Substitutions in a minibinder against glutathione-specific gamma-glutamylcyclotransferase

The target is glutathione-specific gamma-glutamylcyclotransferase: MTELWVFGYGSLMWRPGFPHDMQTPGLLRGAHRALCVYSVVHRGTHEQPGLVLGLDRGGACRGVAFRVSKGAEEATVAYLRDREQVTEVYREAYRPVRLLDGSGRTVRALTFLANPSHAQYAGRLSLDEQLRIVRTCCGEAGDNVEYVLNTVRHLEEEGVHDVGLAHLATHLRRNA

The starting design is a 66-residue minibinder: MSEEEAREFLLYILMAKILKFAKKNPELTFEELKKIAKKTLEKNGITDIPDLSALMKQKMEDLEDI

Predicted complex (target, then binder):
């Protein structure tokens, strides 16, 4: 493995955890960020599952591309696999990501896609369905509302305006 | 890679393994898991975590997405 890139669409964008020597905005086509994964432990329960982010098929996603520091490649892949295997709802993939740093480069980047065949895949939920779930669910990591609002805040701090999540956040804040 | 980066990476690696262990042992309470986490971190030379509970909750959140 000569050079390893990782694409983050959620918490990895602000908490990568692995050593990296480059970080730049990136565009992944063919998948988009959405609340398309049920959370049954951390942001909900098996009886009342919450919602968390995944990369769902179709569209495009603005995120962050990281170049892993030389020598840390194998350990980084192992770390990400351990991180992903806890939920098992995601599938490891290498996808083309256009670097938005003016270089015109496209790199193959490691990322994790929502698995539509998994029981925790929520599919495409309407705004009203998302609001009902997010407003009421709480898990071991805290309230589902807190997760969504923190996620939107971090995305905006990273310069990413996610129209769907921002719209959801506006409705969530009205009830506060 | 700086000493601070290496320590942070080791912390992330250990927390991912601890939470993977927790999934295989769903009967463990948060406090039991915290004790295991504390011992694992100490065994690897990490003894000065100001708020282990907050760190664990943050890492649980990180597991919900990439």
């Amino acid at each position: 493995m000569t050079e390893l890139w990782v694409f983050g669409y959620g918490s990895l964008m602000w908490r990568p955890g692995f050593p990296h020597d480059m970080q730049t905005p990136g565009l992944l086509r063919g998948a988009h960020r959405a609340l398309c994964v049920y959370s049954v432990v951390h942001r909900g329960t098996h009886e009342q599952p919450g919602l968390v982010l995944g990369l769902d098929r179709g569209g495009a996603c603005r995120g962050v591309a990281f170049r892993v520091s030389k020598g840390a490649e194998e350990a980084t892949v192992a770390y990400l696999r351990d991180r992903e295997q806890v939920t098992e709802v995601y599938r490891e993939a290498y996808r083309p990501v256009r670097l938005l740093d003016g270089s015109g480069r496209t790199v193959r980047a490691l990322t994790f896609l929502a698995n539509p065949s998994h029981a925790q895949y929520a599919g495409r939920l309407s705004l009203d369905e998302q609001l009902r779930i997010v407003r009421t669910c709480c898990g071991e990591a805290g309230d589902n509302v807190e997760y969504v609002l923190n996620t939107v805040r971090h995305l905006e701090e990273e310069g990413v305006h996610d129209v769907g999540l921002a719209h959801l956040a506006t409705h969530l804040r009205r009830n506060a | 890679m700086s000493e601070e980066e290496a320590r942070e990476f080791l912390l992330y690696i250990l927390m991912a393994k601890i939470l993977k262990f927790a999934k295989k042992n769903p009967e463990l309470t948060f406090e039991e898991l915290k004790k295991i986490a504390k011992k694992t971190l100490e065994k690897n030379g990490i003894t000065d975590i100001p708020d282990l509970s907050a760190l664990m909750k943050q890492k649980m959140e990180d597991l919900e997405d990439i």

All structures and binding effects described here come from computed models of the complex, not from measurements.

The first variant, Asp62Lys, is predicted to bind far worse than the starting design, which serves as the baseline. Asp62, in the binder's third helix, lies against target Arg15 and forms a salt bridge with it. Lysine reverses the charge, probably turning attraction into repulsion, and the model finds no reliable placement for the binder.

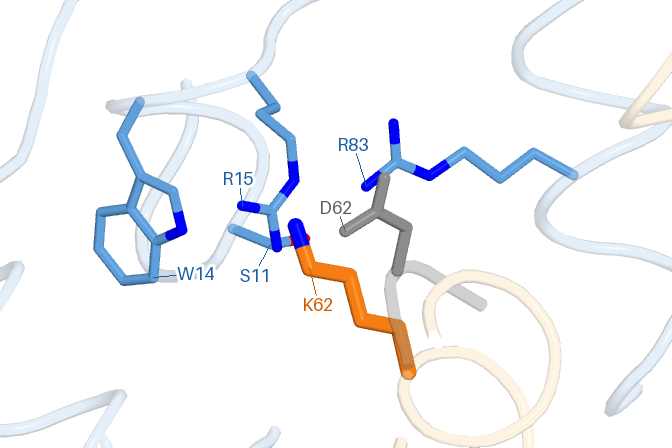
Asp62Lys laid onto the baseline pose, with the old side chain gray, the new one orange, and target Ser11, Trp14, Arg15 and Arg83 blue. These views use one predicted model apiece and draw its polar contacts as dashes; only those that persist from model to model count as bonds in the text.

Ile13Leu, in the binder's first helix, is computed to be strongly unfavorable. Ile13 rests on target Tyr79, whereas the leucine variant has no dependable bound structure. The two side chains match in size and hydrophobicity, so the position of the branch may matter, though this contact hardly explains so large an effect.

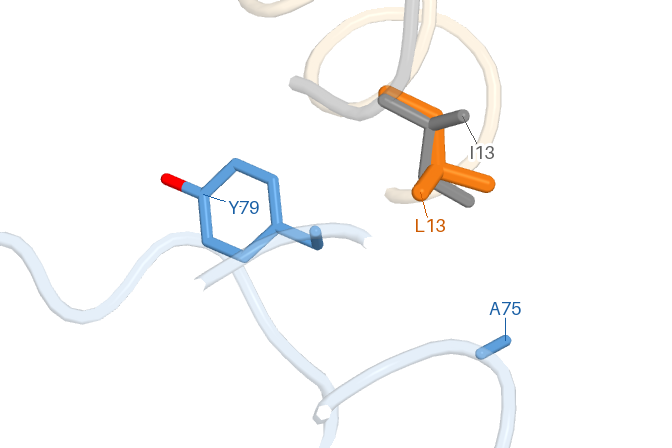
Ile13Leu beside target Ala75 and Tyr79.

With Leu63Ala, in the third helix, predicted binding is stronger, and this variant becomes the baseline. Leucine leans on target Arg83, while alanine only grazes target Arg83, Glu84 and Gln85. Binder Asp65 gains a backbone hydrogen bond to target Ser11, and binder Lys23 loses contact with target Val86. The smaller side chain may let the binder's tail settle more closely.

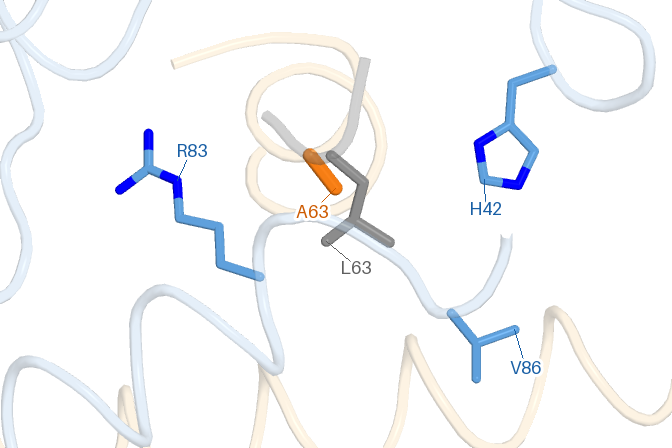
Leu63Ala with target His42, Arg83 and Val86.

Ala16Leu is predicted to be very damaging. Ala16 sits on the first helix against target Tyr79, Asp82 and Arg83, and with leucine the binder's position becomes uncertain. A space that suits a methyl group probably cannot take a larger side chain without pushing the binder and target helices apart.

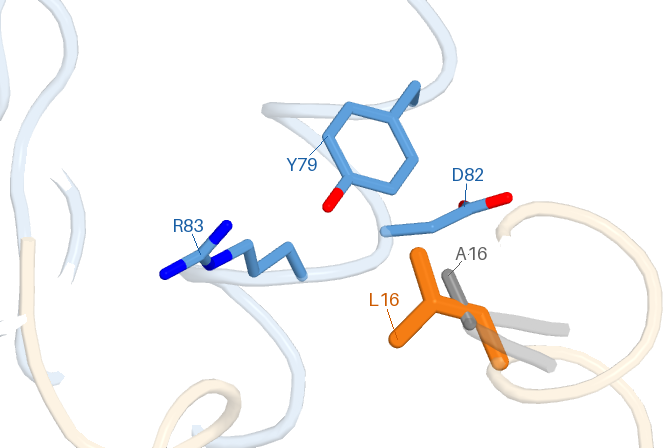
Ala16Leu facing target Tyr79, Asp82 and Arg83.

Phe9Thr makes the design much less likely to bind, by the model. From the first helix, Phe9 covers a largely hydrophobic patch formed by target Phe18, Pro19, Ala75, Thr76 and Tyr79. Threonine is small and partly polar, so it presumably leaves this patch unfilled, and no convincing complex emerges.

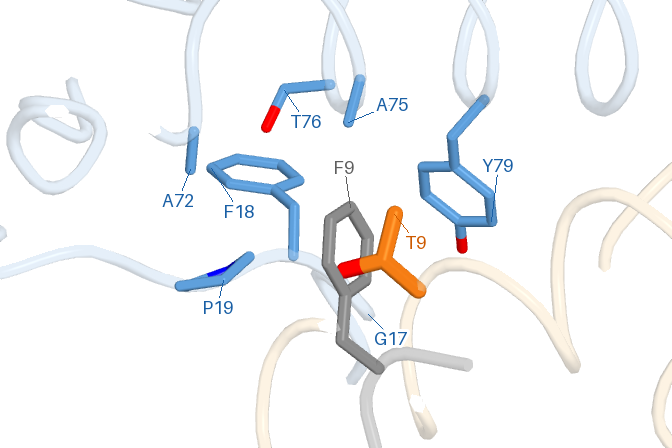
Phe9Thr among target Phe18, Pro19, Ala75, Thr76 and Tyr79.

Asp62Tyr is predicted to bind far worse. In this baseline, Asp62 pairs with target Arg15 and also makes a backbone hydrogen bond to target Ser11. An aromatic ring can stack on arginine, but this variant cannot be placed reliably, suggesting that a bulky, neutral ring does not replace the charge.

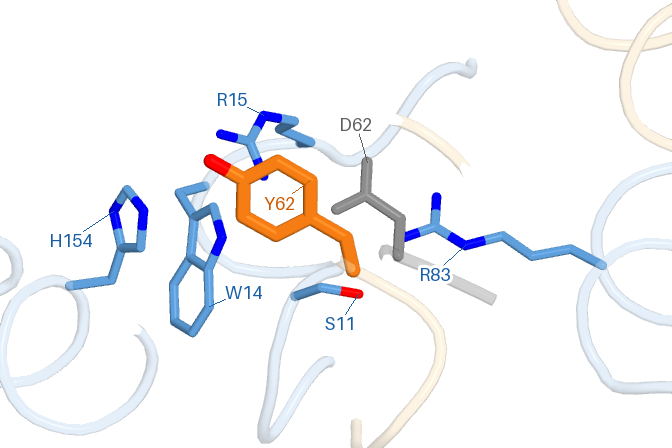
Asp62Tyr overlaid on the baseline pose, near target Ser11, Trp14, Arg15, Arg83 and His154.

For Asp62Ala, predicted binding is much weaker. Alanine removes the carboxylate that pairs with target Arg15, and the bound arrangement is left in doubt. Because alanine is small and suits a helix, the lost salt bridge is a likelier cause than crowding.

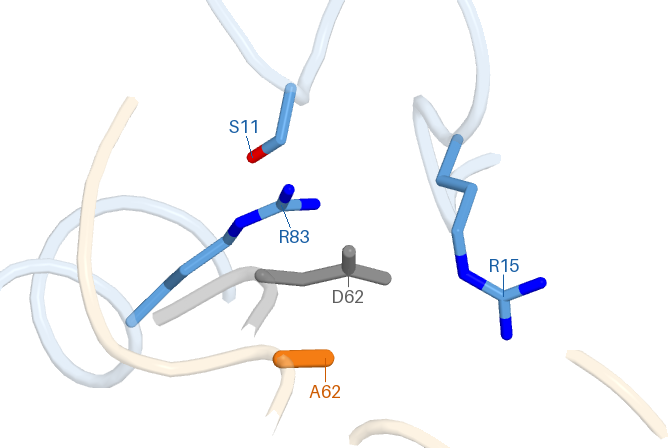
Asp62Ala with target Ser11, Arg15 and Arg83.

Asp62Val is computed to be highly unfavorable. Valine offers target Arg15 neither a charge nor a side-chain hydrogen bond, and its beta branch is a poor fit for a helix. The resulting model is too uncertain to show new contacts.

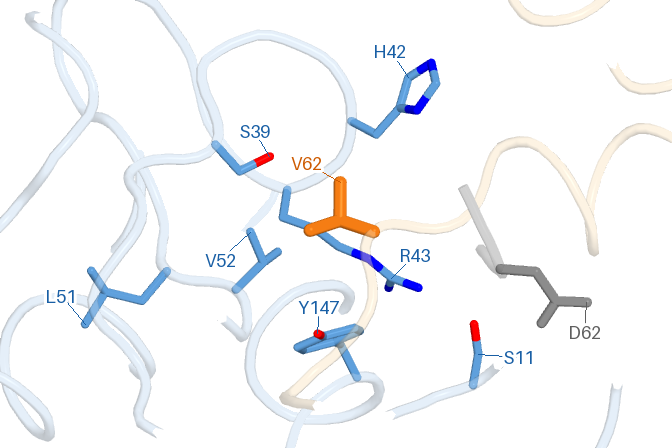
Asp62Val laid onto the baseline pose, with target residues including Ser11, His42, Arg43 and Tyr147.

Asp62Ser is far less likely to bind, by the model. Serine is short and polar like aspartate, yet it yields no trustworthy complex. Every replacement tried here removes the negative charge, which points to the pairing with target Arg15 as the important feature. Asp62 stays.

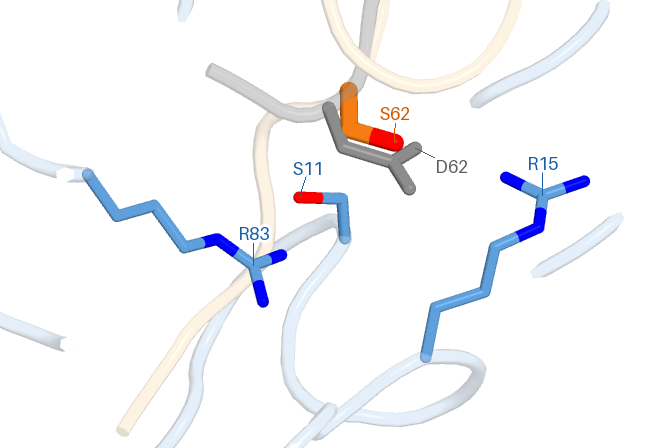
Asp62Ser superposed on the baseline pose, beside target Ser11, Arg15 and Arg83.

Ala22Gly is predicted to be advantageous and joins Leu63Ala in the baseline. Neither residue at this first-helix position makes a consistent contact with the target. Glycine usually makes a helix more flexible, but the contacts do not explain the gain.

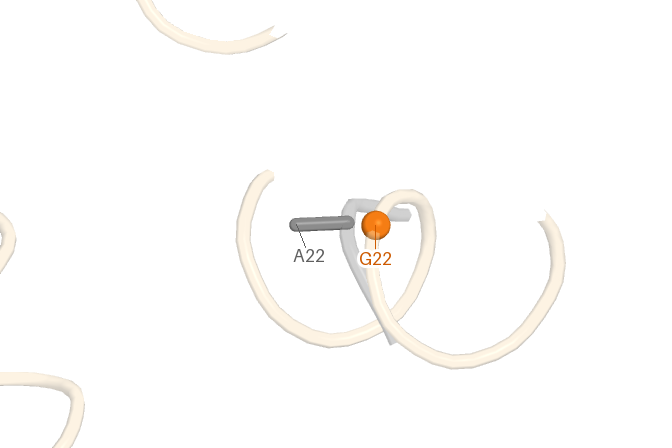
Ala22Gly, with no target residue close enough to be drawn.

Glu64Tyr, at the end of the third helix, is predicted to be tolerated, with essentially no change. Glutamate's hydrogen bonds to target Ser39 and His42 disappear, but tyrosine keeps the packing against target His42 and Val52 and the backbone hydrogen bond to target Tyr90. Binder Ile66 also trades packing against target Tyr9 for Leu80. The ring may compensate for the lost polar contacts, but with no net gain the baseline keeps Glu64.

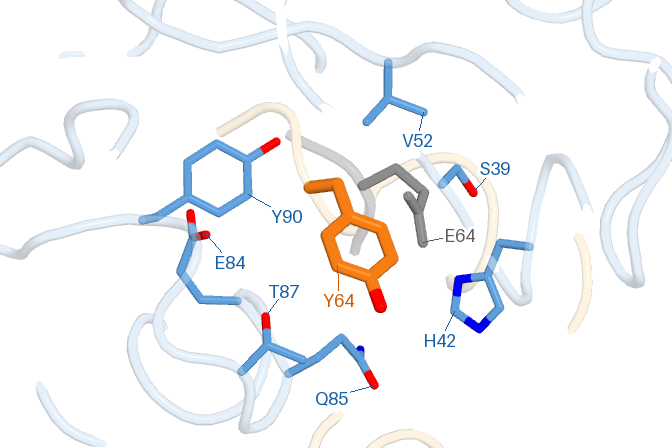
Glu64Tyr with target residues including Ser39, His42, Val52 and Tyr90.

Met60Lys gives much weaker predicted binding. Met60, in the third helix, lies against target His42 and hydrogen bonds to it through the backbone, while the lysine variant has no well-defined binding mode. Lysine has a similar reach, so its charged tip may be what suits this site poorly.

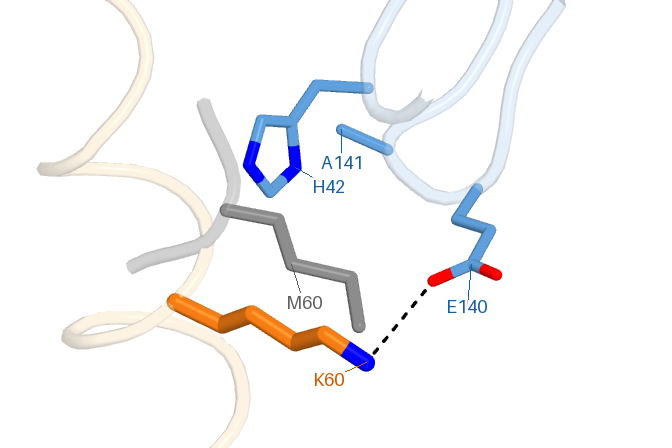
Met60Lys near target His42, Glu140 and Ala141.

Lys20His, in the first helix, is predicted to bind worse. Lys20 forms a salt bridge with target Asp82 and touches target Val86. Histidine keeps the Val86 contact but exchanges the salt bridge for a hydrogen bond to the Asp82 backbone, probably an incomplete substitute. Binder Ile13 also loses its contact with target Tyr79, and binder Ile66 loses a backbone hydrogen bond with target Gly10 while gaining contact with Tyr90.

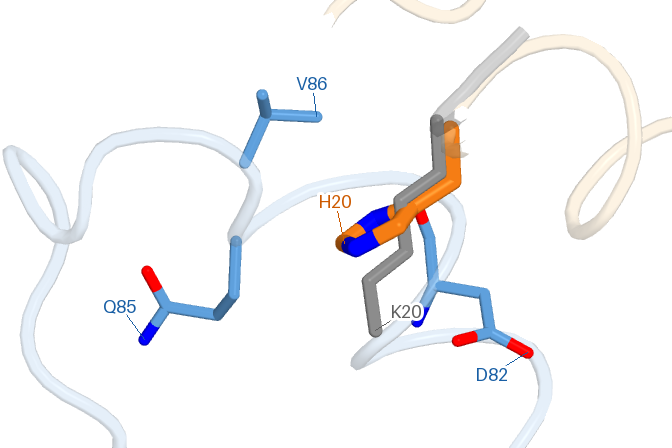
Lys20His beside target Asp82, Gln85 and Val86.

Lys20Gln is predicted to be severely damaging. Glutamine still reaches target Val86 but no longer engages Asp82 at all. Set beside the milder loss with histidine, this suggests that the interaction with target Asp82 matters most here and that packing alone is not enough.

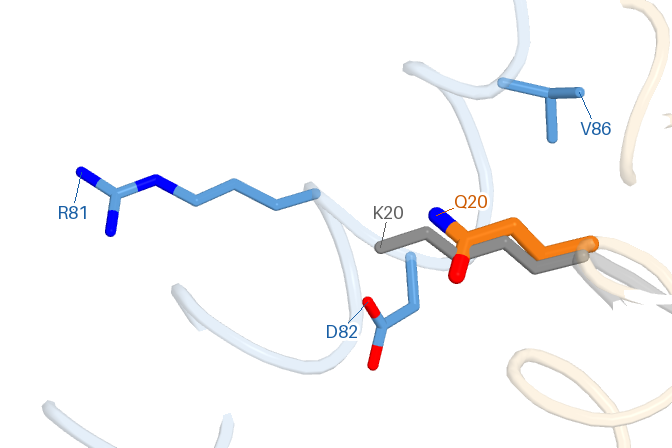
Lys20Gln beside target Arg81, Asp82 and Val86.

Met60Phe is computed to be very unfavorable. The ring still touches target His42, but the backbone hydrogen bond to it is gone. Binder Ile13 loses contact with target Tyr79, and binder Asp65 loses its backbone hydrogen bond to target Ser11. A rigid ring may shift the binder where flexible, uncharged methionine can adapt.

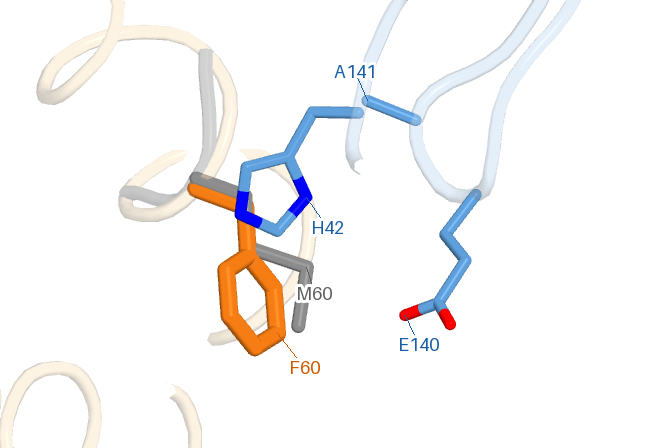
Met60Phe near target His42, Glu140 and Ala141.

Ile66Arg, at the binder's C-terminus, is predicted to bind better and is carried into the baseline. Like isoleucine, arginine lies against target Tyr9, Leu12, Glu84 and Phe112 and pairs its backbone with those of Gly10 and Leu12. It adds a salt bridge with target Glu84, a hydrogen bond to the Leu80 backbone and packing against Tyr90. These gains apparently outweigh the nearby positive charge of target Arg83 and the lost hydrogen bonds with Tyr9. Elsewhere, binder Ala16 loses contact with target Arg83, and binder Met60 and Asp62 lose their backbone hydrogen bonds to target His42 and Ser11, respectively.

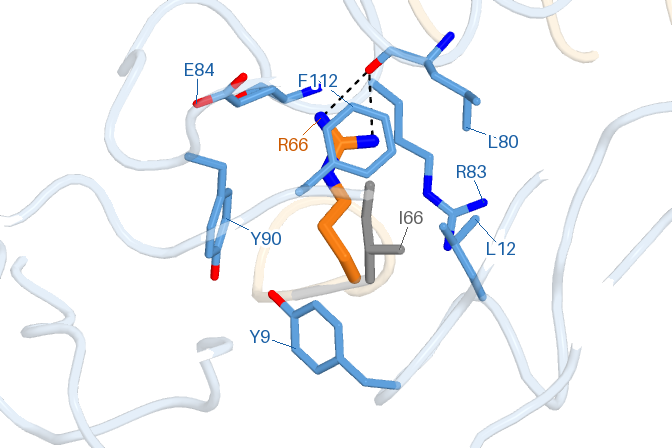
Ile66Arg among target Tyr9, Leu12, Leu80, Arg83, Glu84, Tyr90 and Phe112.

With Glu64His, predicted binding is far weaker. In the Arg66 baseline, Glu64 forms a salt bridge with target Arg43, lies against target His42 and Tyr147, and keeps its backbone hydrogen bond to Tyr90. Histidine cannot supply the negative charge, and the model does not settle on a complex. Tyrosine is also uncharged, but it is tolerated in a baseline that lacks this salt bridge, so the difference may reflect the surroundings as much as the side chain.

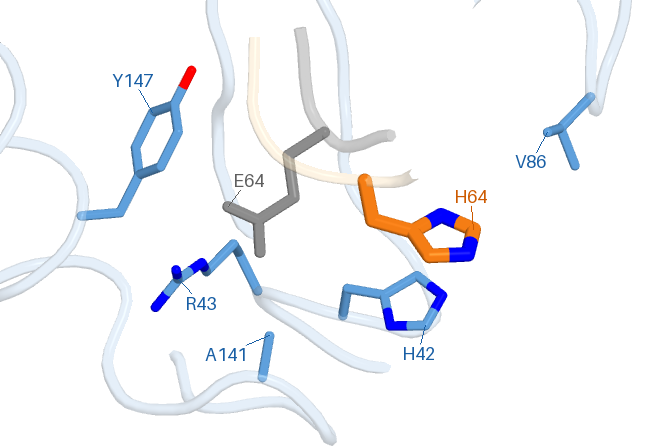
Glu64His with target His42, Arg43, Val86, Ala141 and Tyr147.

The best design overall is Ala22Gly/Leu63Ala/Ile66Arg, a confidently modelled variant predicted to bind far better than the start: MSEEEAREFLLYILMAKILKFGKKNPELTFEELKKIAKKTLEKNGITDIPDLSALMKQKMEDAEDR

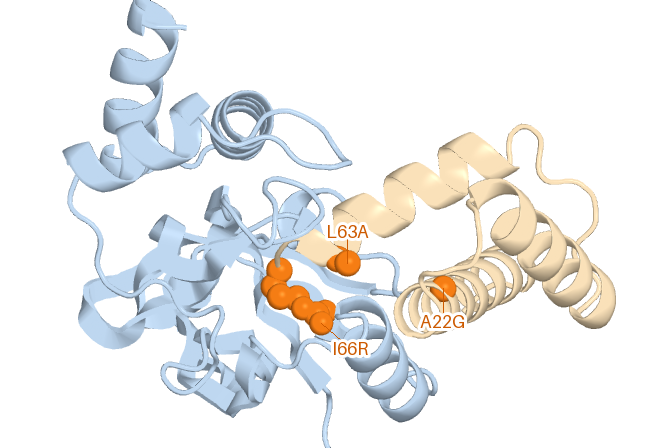
The whole final complex, with the target pale blue, the binder pale orange and the substitutions Ala22Gly/Leu63Ala/Ile66Arg as orange spheres.

The predictions favor a binder that holds this target in two places. Along the first helix, they favor a large aromatic at position 9 for the patch around target Phe18 and Tyr79, isoleucine over leucine at 13, a small residue at 16, and lysine at 20, which joins binder Lys17 in pairing with target Asp82. Glycine is preferred to alanine at 22, for reasons that remain unclear.

In the third helix and tail, they favor methionine at 60, although it has no steady contact in the final model, aspartate at 62 for target Arg15, a small side chain at 63, and glutamate at 64 where it can reach target Arg43. Binder Asp65, which is not varied, hydrogen bonds to target Ser11 and Tyr147. Position 66 does best with a long, positively charged side chain that packs along target Tyr9, Leu12 and Phe112 and pairs with Glu84. By the model, the changes to avoid are removing the charges that face target Arg15, Arg43 and Asp82, shrinking binder Phe9, adding bulk at 16 or 63, and assuming that a side chain of similar size or hydrophobicity will serve at 13 or 60.